# Side-chain changes in a nanobody designed against a DUF469 family protein

The target is a DUF469 family protein from Methylophilaceae.

Target sequence: MEMSKSRSRRLRKKLHLDEFRELGFRLTLSWPRHPDEDTQDMLMEAWLDEVILPRRLAYAGWIDGGLIYRAYRGSADQADRQAVSAWWQQRDAGCLVVLSELVDIWHS

Starting nanobody, numbered sequentially rather than by an antibody scheme: EVQLVESGGGLVQTGDSLRLSCAASGSTGIIILMAWFRQAPGKQRELVARVDFLGIAAYADFAKVRFTISRDTAKQTVYLQMSSLRPEDTAVYYCAVIFGLSAYWGQGTQVTVSS

Predicted structure:
């Protein structure tokens, strides 16, 4: 691709793209019955250690879901969404797992 | 609905320091992220810094050395300490927070740095 900086800036302005976007997504875990407190601690610690922290993500929430965003400046991506979904699906923990689309956390 | 009130802006000279404050009201739970953005005339709004509910801060490259973001959870207030101000820091500074599923924005406070 041979787009110059000037041409790329003009295209972004034409499309009204927001240059300060930070993408994140939401996790929702729907439980018929919540796990006991020890199980909640084990699940959350394992998930955070195996997916969130290694990917330099952050999570604001607990056993029912929450917001996933970059711990440092930047955006989550589709690979992050897939990794989160895959971890919870593999556990067969007895909850329904729903992920939002990637959204600009400052304009959602 | 969360309301945000910025304060602390004004006219200062190159090299001065300034502290911006933003108080959030109407939130009945945890504010996930609090942030400062700025917009200079004719430019796009840009992130200056943000701090999450765990106290982890992230900064734009231009702000890393000269600016410090902090929050007081008891007061639901975010601060931006700006040091060694330059004319290019002249902008309207906006407070923003993420609460629940939504972002909320303040009205902005003007910072003008004269040479």
């Amino acid at each position: 691709m041979e787009m110059s900086k000037s041409r790329s800036r003009r295209l972004r302005k034409k499309l009204h793209l927001d240059e300060f976007r930070e993408l994140g997504f939401r996790l929702t875990l729907s439980w018929p019955r919540h796990p006991d407190e020890d199980t909640q601690d084990m699940l959350m610690e394992a998930w955070l250690d195996e997916v969130i922290l290694p990917r330099r993500l952050a999570y604001a929430g607990w056993i029912d879901g929450g917001l996933i965003y970059r711990a440092y400046r930047g955006s989550a991506d589709q690979a992050d969404r897939q990794a989160v979904s895959a971890w919870w699906q593999q556990r067969d923990a007895g909850c329904l797992v729903v992920l939002s689309e990637l959204v600009d956390i400052w304009h959602s | 609905e969360v309301q945000l009130v910025e304060s602390g802006g004004g006219l200062v000279q190159t090299g001065d320091s300034l502290r911006l404050s933003c108080a959030a009201s109407g939130s009945t739970g945890i504010i996930i992220l609090m942030a400062w953005f700025r917009q200079a005339p004719g430019k796009q709004r840009e992130l200056v810094a943000r701090v999450d509910f765990l106290g982890i801060a992230a900064y734009a490259d231009f702000a890393k050395v000269r600016f410090t973001i902090s929050r007081d959870t008891a007061k639901q207030t975010v601060y931006l300490q700006m040091s060694s101000l330059r004319p290019e820091d002249t902008a309207v500074y906006y407070c923003a927070v993420i609460f629940g599923l939504s972002a909320y924005w303040g009205q902005g406070t003007q910072v003008t740095v004269s040479s």

Every structure and binding effect described here is a computed prediction, not a measurement.

## Leu33→Ile

There is reason to expect that Leu33→Ile makes binding to the target stronger. This CDR1 position rests against the target's Tyr69 and Trp106, and isoleucine keeps the same partners. The two side chains are equally large and similarly hydrophobic, but isoleucine branches closer to the backbone. That shape may fit the aromatic rings better, though the contacts alone do not explain the gain. This candidate becomes the working design.

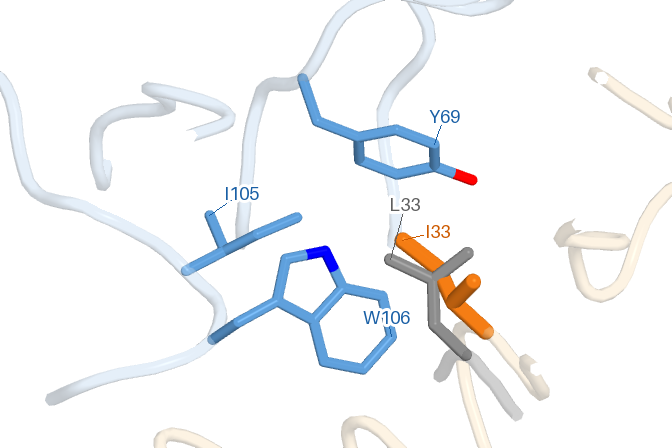
Leu33→Ile beside the target's Tyr69, Ile105 and Trp106, with the old side chain in gray, the new one in orange and target residues in blue. In every panel, a dashed line is a polar contact in that particular model; the discussion ignores those that don't recur across predictions.

## Ile32→Ala + Leu101→Ile

In the prediction, Ile32→Ala + Leu101→Ile appears to impair binding severely. In the working design, Ile32 of CDR1 covers the target's Ala60, Leu67 and Tyr69, a largely hydrophobic patch on its strands. Leu101 of CDR3 lies against the target's Arg26 and hydrogen-bonds to it through the backbone.

The candidate has no reliable bound arrangement, so its contacts cannot be read. Alanine may leave a gap over the patch, and isoleucine may disturb the CDR3 backbone, but the two effects cannot be separated. Neither change is kept.

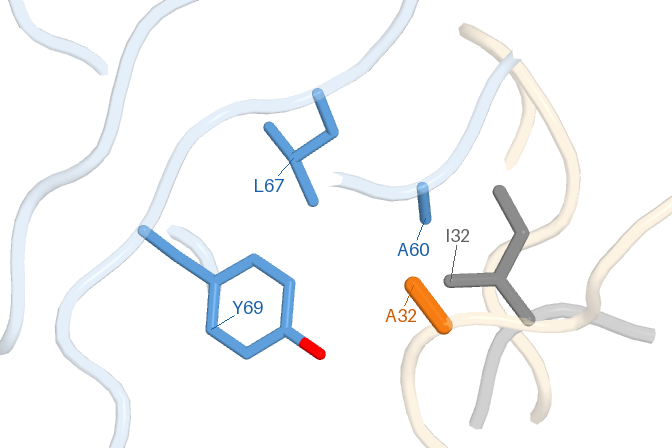
Ile32→Ala with the target's Ala60, Leu67 and Tyr69.

## Ser102→Arg

The modeled complex suggests that Ser102→Arg leaves binding about where it is in the working design. Serine at this CDR3 position only grazes the target's Ser108, and arginine finds no consistent partner. Next door, the binder's Leu101 loses its backbone hydrogen bond to the target's Arg26, with no evident net cost. Position 102 probably lies far enough toward the edge to accept a long, charged side chain. The working design keeps serine.

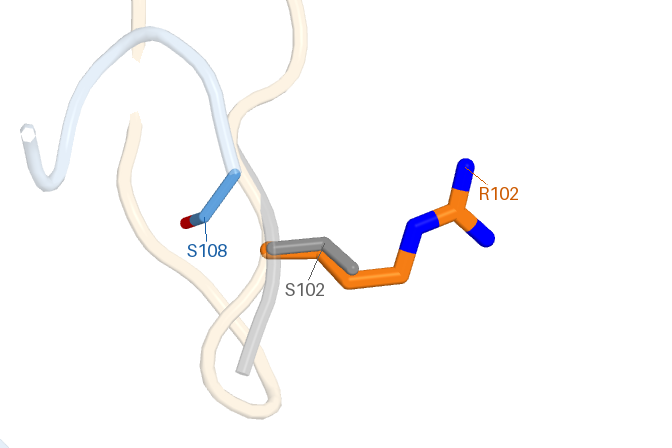
Ser102→Arg near the target's Ser108.

## Asp52→Ser + Val97→Asp

With Asp52→Ser + Val97→Asp, predicted affinity falls sharply. Asp52 in CDR2 normally sits against the target's Tyr69 and forms a hydrogen bond with it, while Val97 at the base of CDR3 just brushes the target's Trp106.

The model cannot place this candidate on the target with confidence. Serine may be too short to reach the tyrosine, and aspartate puts a charge where a hydrophobic residue may support the nanobody's own fold. Either could account for the loss, and both are dropped.

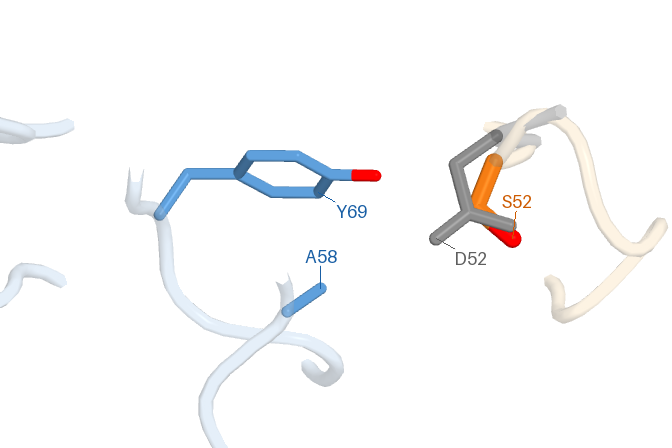
Asp52→Ser with the target's Ala58 and Tyr69, the candidate overlaid on the working design's pose.

## Phe53→Val

Basically, Phe53→Val pushes predicted binding far downward. The phenylalanine ring extends from CDR2 onto the target's Ala60, whereas valine makes no lasting contact with the target. Because this is a single change, the loss belongs to position 53. Being hydrophobic is apparently not enough here: alanine barely projects from its strand, so the binder probably has to supply the reach and the surface. Phe53 stays.

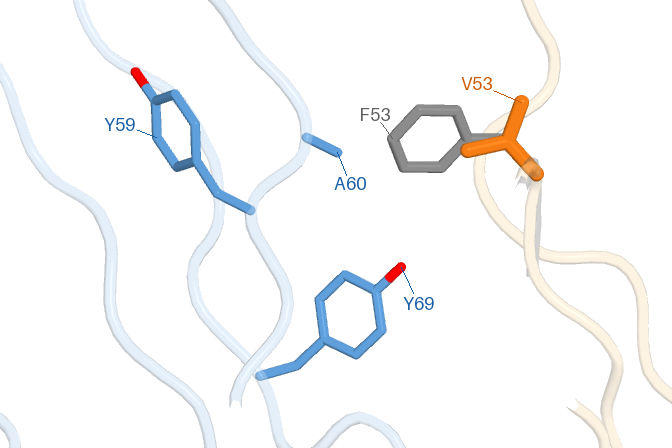
Phe53→Val with the target's Tyr59, Ala60 and Tyr69.

## Arg50→Glu + Ile56→Val

There is reason to expect much weaker binding from Arg50→Glu + Ile56→Val. Both positions are in CDR2. Arg50 forms a salt bridge with the target's Glu22 and hydrogen-bonds to the backbone of its Arg70 and Tyr72. Ile56 leans on the target's Ala71 and Tyr72.

No dependable complex emerges for the candidate. Glutamate would face Glu22 with a like charge and could not donate arginine's hydrogen bonds, which makes it the more obvious suspect. Still, valine also removes some packing surface, and the pair does not reveal each one's share. The working design is unchanged.

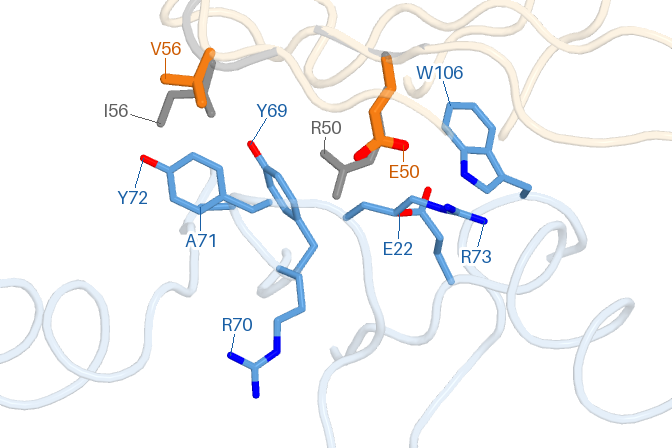
Arg50→Glu + Ile56→Val, overlaid on the working design's pose, with target residues including Glu22, Arg70, Ala71 and Tyr72.

## Ile32→Met + Val97→Pro

Ile32→Met + Val97→Pro appears to impair modeled binding greatly. The changes replace the binder's cover over the target's Ala60, Leu67 and Tyr69, along with its light touch on Trp106, and the candidate's placement is too uncertain to show new contacts. Methionine is hydrophobic but more flexible than isoleucine. Proline restricts the backbone and removes an amide hydrogen, which could distort the strand leading into CDR3. These explanations remain unresolved, and neither change goes forward.

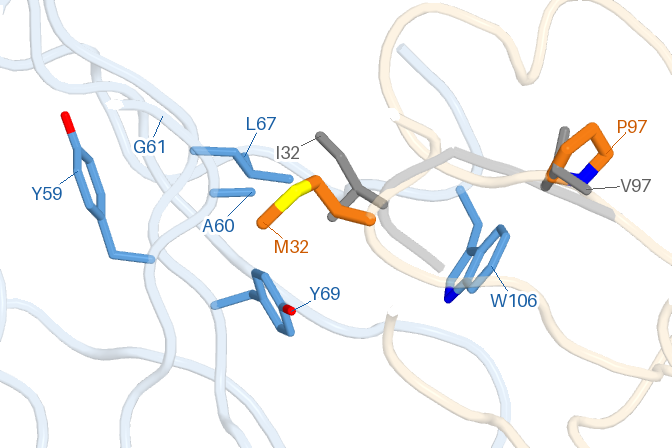
Ile32→Met + Val97→Pro, overlaid on the working design's pose, with target residues including Ala60, Leu67, Tyr69 and Trp106.

## Ala58→Ile + Gly100→Gln

The modeled complex suggests that Ala58→Ile + Gly100→Gln tightens binding relative to the working design. Position 58 in CDR2 meets the target's Tyr72 and Arg73 both before and after, but isoleucine offers more nonpolar surface to the ring and to the arginine's hydrocarbon stem. Position 100 in CDR3 has no regular target contact as either glycine or glutamine.

The wider interface shifts too. The binder's Gln44 and Leu47 now meet the target's Glu19 and Phe20, respectively, and the binder's Tyr59 gains a backbone hydrogen bond to Arg73. Meanwhile, Arg50 gives up its packing against the target's Glu22, though not the salt bridge, and its bond to the Tyr72 backbone. Leu101 loses its backbone bond to the target's Arg26.

Better filling at position 58 is a plausible explanation, but glutamine could also matter by limiting loop flexibility. Both changes enter the working design.

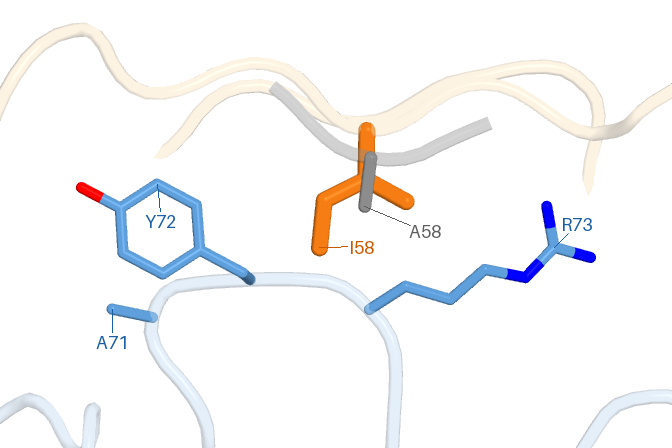
Ala58→Ile with the target's Ala71, Tyr72 and Arg73.

## Ile98→Leu + Leu101→Trp

In the event of Ile98→Leu + Leu101→Trp, predicted affinity stays roughly put. Leucine at CDR3 position 98 retains isoleucine's contacts with the target's Ile105 and Trp106 and also reaches Leu67. At 101, where leucine now touches the target's Arg26 and Leu67, tryptophan adds Gly66 and a backbone hydrogen bond to Arg26.

The extra contacts bring no clear predicted benefit, and it is not apparent why. Both changes may be neutral, or one may offset the other. The working design keeps Ile98 and Leu101.

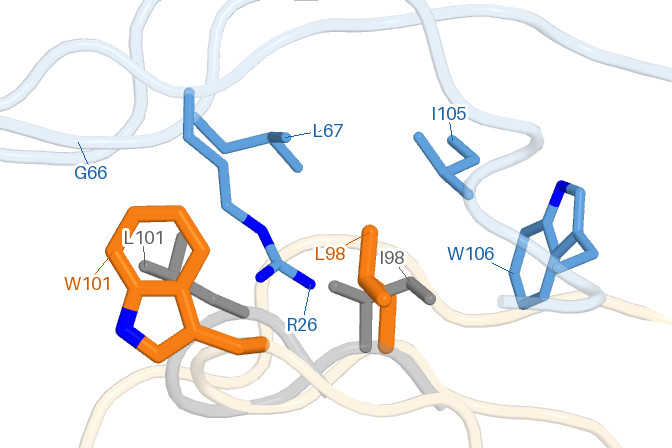
Ile98→Leu + Leu101→Trp with the target's Arg26, Gly66, Leu67, Ile105 and Trp106.

## Arg50→His

Basically, Arg50→His pushes modeled binding downward. Arginine here forms the salt bridge with the target's Glu22, lies along Tyr69 and hydrogen-bonds to the Arg70 backbone. Histidine still makes a hydrogen bond to Glu22 and nestles against it and Trp106, but the salt bridge and the other contacts disappear.

Histidine is shorter and mostly uncharged at neutral pH. The site therefore seems to favor arginine's positive charge and reach, a reading that also fits the earlier candidate containing Glu50. Arg50 stays.

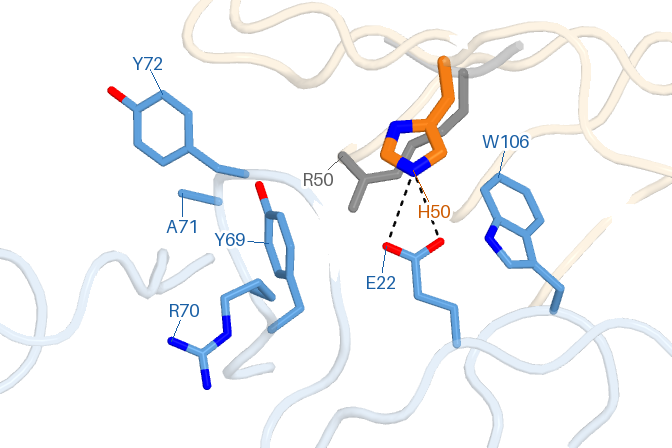
Arg50→His with target residues including Glu22, Tyr69, Arg70 and Trp106.

## Leu101→Tyr + Ser102→Arg

There is reason to expect that Leu101→Tyr + Ser102→Arg strengthens binding. Tyrosine keeps leucine's contacts with the target's Arg26 and Leu67, spreads onto Gly66 and hydrogen-bonds to that glycine's backbone. Position 102 has no persistent partner before or after, and the binder's Gln44 loses contact with the target's Glu19.

Since Ser102→Arg alone made little difference in an earlier design, tyrosine is the likelier contributor, although it is never tested alone. The Trp101 candidate also covered Gly66 without a net gain, so the new hydrogen bond may matter more than ring size. Both changes are carried forward.

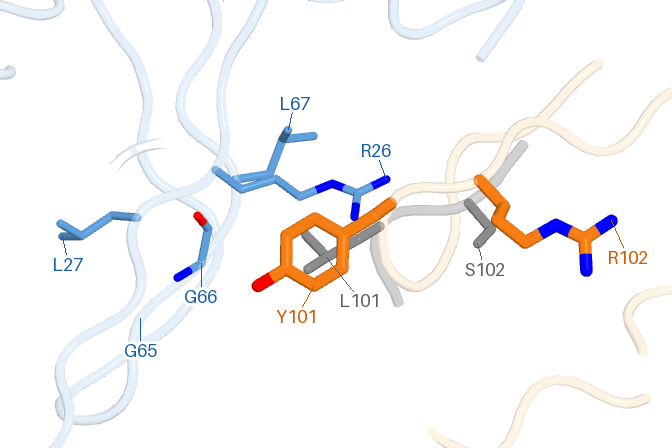
Leu101→Tyr + Ser102→Arg with target residues including Arg26, Gly66 and Leu67.

## Ile58→Tyr

Ile58→Tyr appears to impair binding in the model. Isoleucine contacts both Tyr72 and Arg73 on the target loop, while tyrosine holds only Arg73. Its long, rigid ring may be unable to settle where the compact, branched side chain fits. Even the original alanine touched both residues, so extra bulk seems useful only if it preserves that fit. Ile58 is retained.

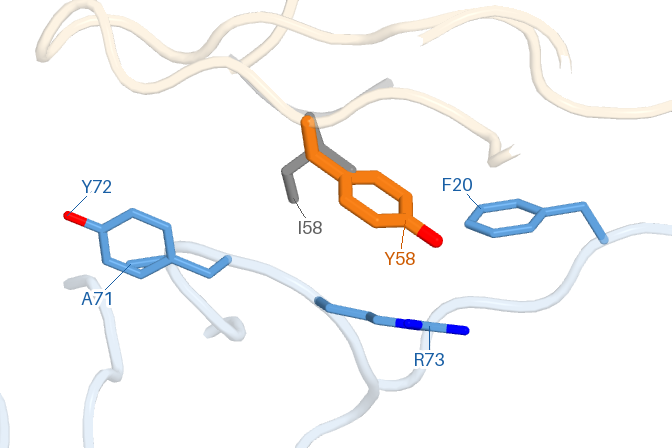
Ile58→Tyr with the target's Phe20, Ala71, Tyr72 and Arg73.

## Ile32→Glu + Tyr101→Ala

The modeled complex suggests that Ile32→Glu + Tyr101→Ala loosens binding greatly compared with the working design. Glutamate at 32 still touches the target's Ala60 and Leu67 but loses Tyr69, and it brings a charge onto a mostly nonpolar surface. Alanine at 101 keeps only the target's Arg26, giving up Leu67 and both the packing and the hydrogen bond at Gly66. Each change thins the coverage of the same strand, so both may contribute. Neither is adopted.

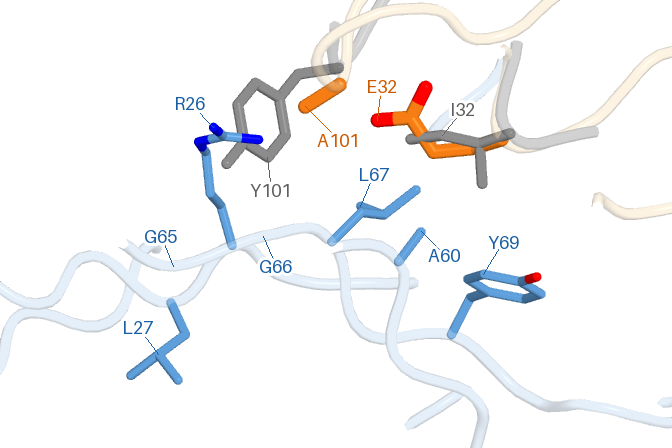
Ile32→Glu + Tyr101→Ala with target residues including Arg26, Ala60, Gly66, Leu67 and Tyr69.

## Ala96→Leu

With Ala96→Leu, affinity is expected to decrease steeply. Ala96, at the start of CDR3, sits directly against the target's Trp106, and with leucine the model finds no convincing way to dock the nanobody. The likely reason is crowding. Alanine's small methyl group leaves room for the tryptophan ring, while leucine would compete for that space. The working design keeps alanine.

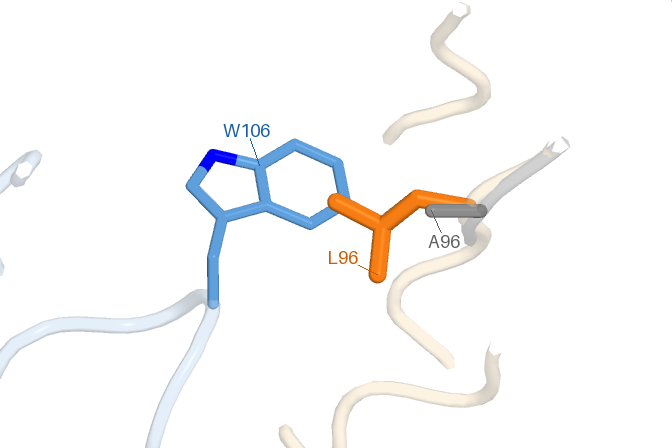
Ala96→Leu beside the target's Trp106, the candidate overlaid on the working design's pose.

## Ile32→Leu + Phe53→Ser

Basically, Ile32→Leu + Phe53→Ser sends predicted binding sharply downward. In the working design, Ile32 covers the target's Ala60, Leu67 and Tyr69, and Phe53 now spans the target's Tyr59 and Ala60. The candidate yields no trustworthy pose.

Removing the ring was already very costly with valine, so the small, polar serine could explain the result by itself. That leaves the effect of the conservative leucine change unknown. Both are discarded.

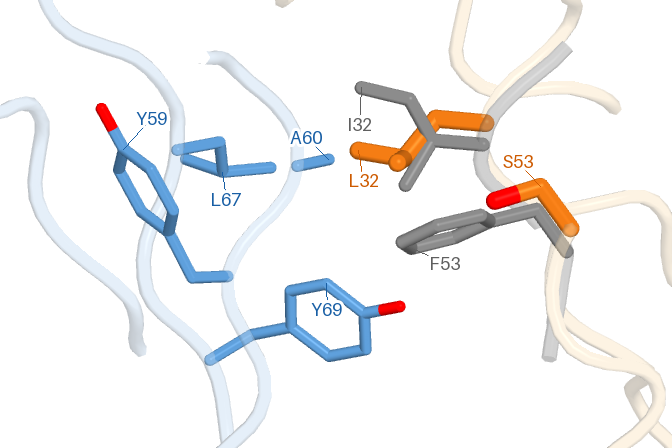
Ile32→Leu + Phe53→Ser with the target's Tyr59, Ala60, Leu67 and Tyr69.

## Tyr59→Gln

There is reason to expect that Tyr59→Gln makes binding neither stronger nor weaker to any clear degree. The binder's Tyr59, in CDR2, has only a marginal contact with the target's Arg73, and glutamine has no stable one. This side chain seems to contribute little to the interface, and the working design keeps tyrosine.

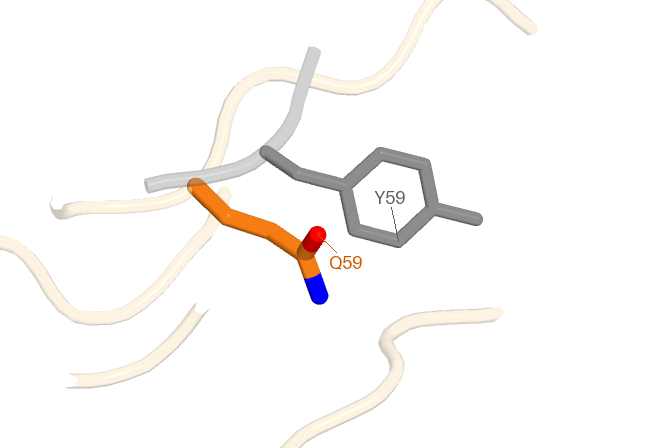
Close-up of Tyr59→Gln, with no target residue near enough to be drawn.

## The resulting design

The best design combines Leu33→Ile + Ala58→Ile + Gly100→Gln + Leu101→Tyr + Ser102→Arg. It is predicted to bind far better than the starting nanobody, and its interface is modeled with confidence.

Final sequence: EVQLVESGGGLVQTGDSLRLSCAASGSTGIIIIMAWFRQAPGKQRELVARVDFLGIAIYADFAKVRFTISRDTAKQTVYLQMSSLRPEDTAVYYCAVIFQYRAYWGQGTQVTVSS

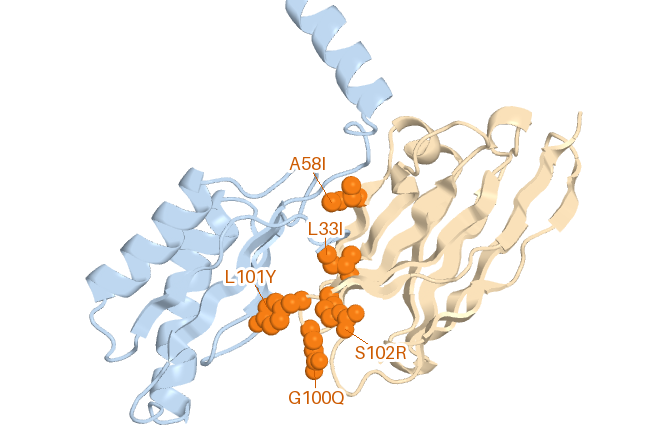
The whole final complex, with the target in pale blue, the binder in pale orange and side chains that differ from the start as orange spheres.

## What the predictions favor against this target

The predictions favor a close-fitting, hydrophobic pocket for the target's Trp106. The binder builds it from Ile33, Ala35, Phe37, Ala96, Ile98, Ala103 and Trp105, which also hydrogen-bonds to the Trp106 backbone. Isoleucine is preferred to leucine at 33, and position 96 is best kept small.

On the target's strands, they favor a large ring at binder position 53 to reach Tyr59 and Ala60. Tyrosine at 101 belongs to a favorable pair and offers both packing and a hydrogen bond at the target's Gly66. The binder's Ile32 and Asp52, which engage the target's Tyr69, are prudent to keep, as is Val97, though every replacement of these came with a second change.

On the target's loops, the models favor a long, positive side chain at binder position 50 for Glu22, and a compact hydrophobic one at 58 for Tyr72 and Arg73. The binder's Ile56 also rests on Tyr72, its framework Phe37 and Leu47 cover the target's Phe20, and its Asp61 forms a salt bridge with Arg73, although its like-charged Lys64 lies close by. Binder positions 59 and 102 look tolerant.

The clearest things to avoid, according to the predictions, are crowding the tryptophan pocket, shrinking Phe53, giving up the charge and reach of Arg50, and putting a bulky ring at position 58.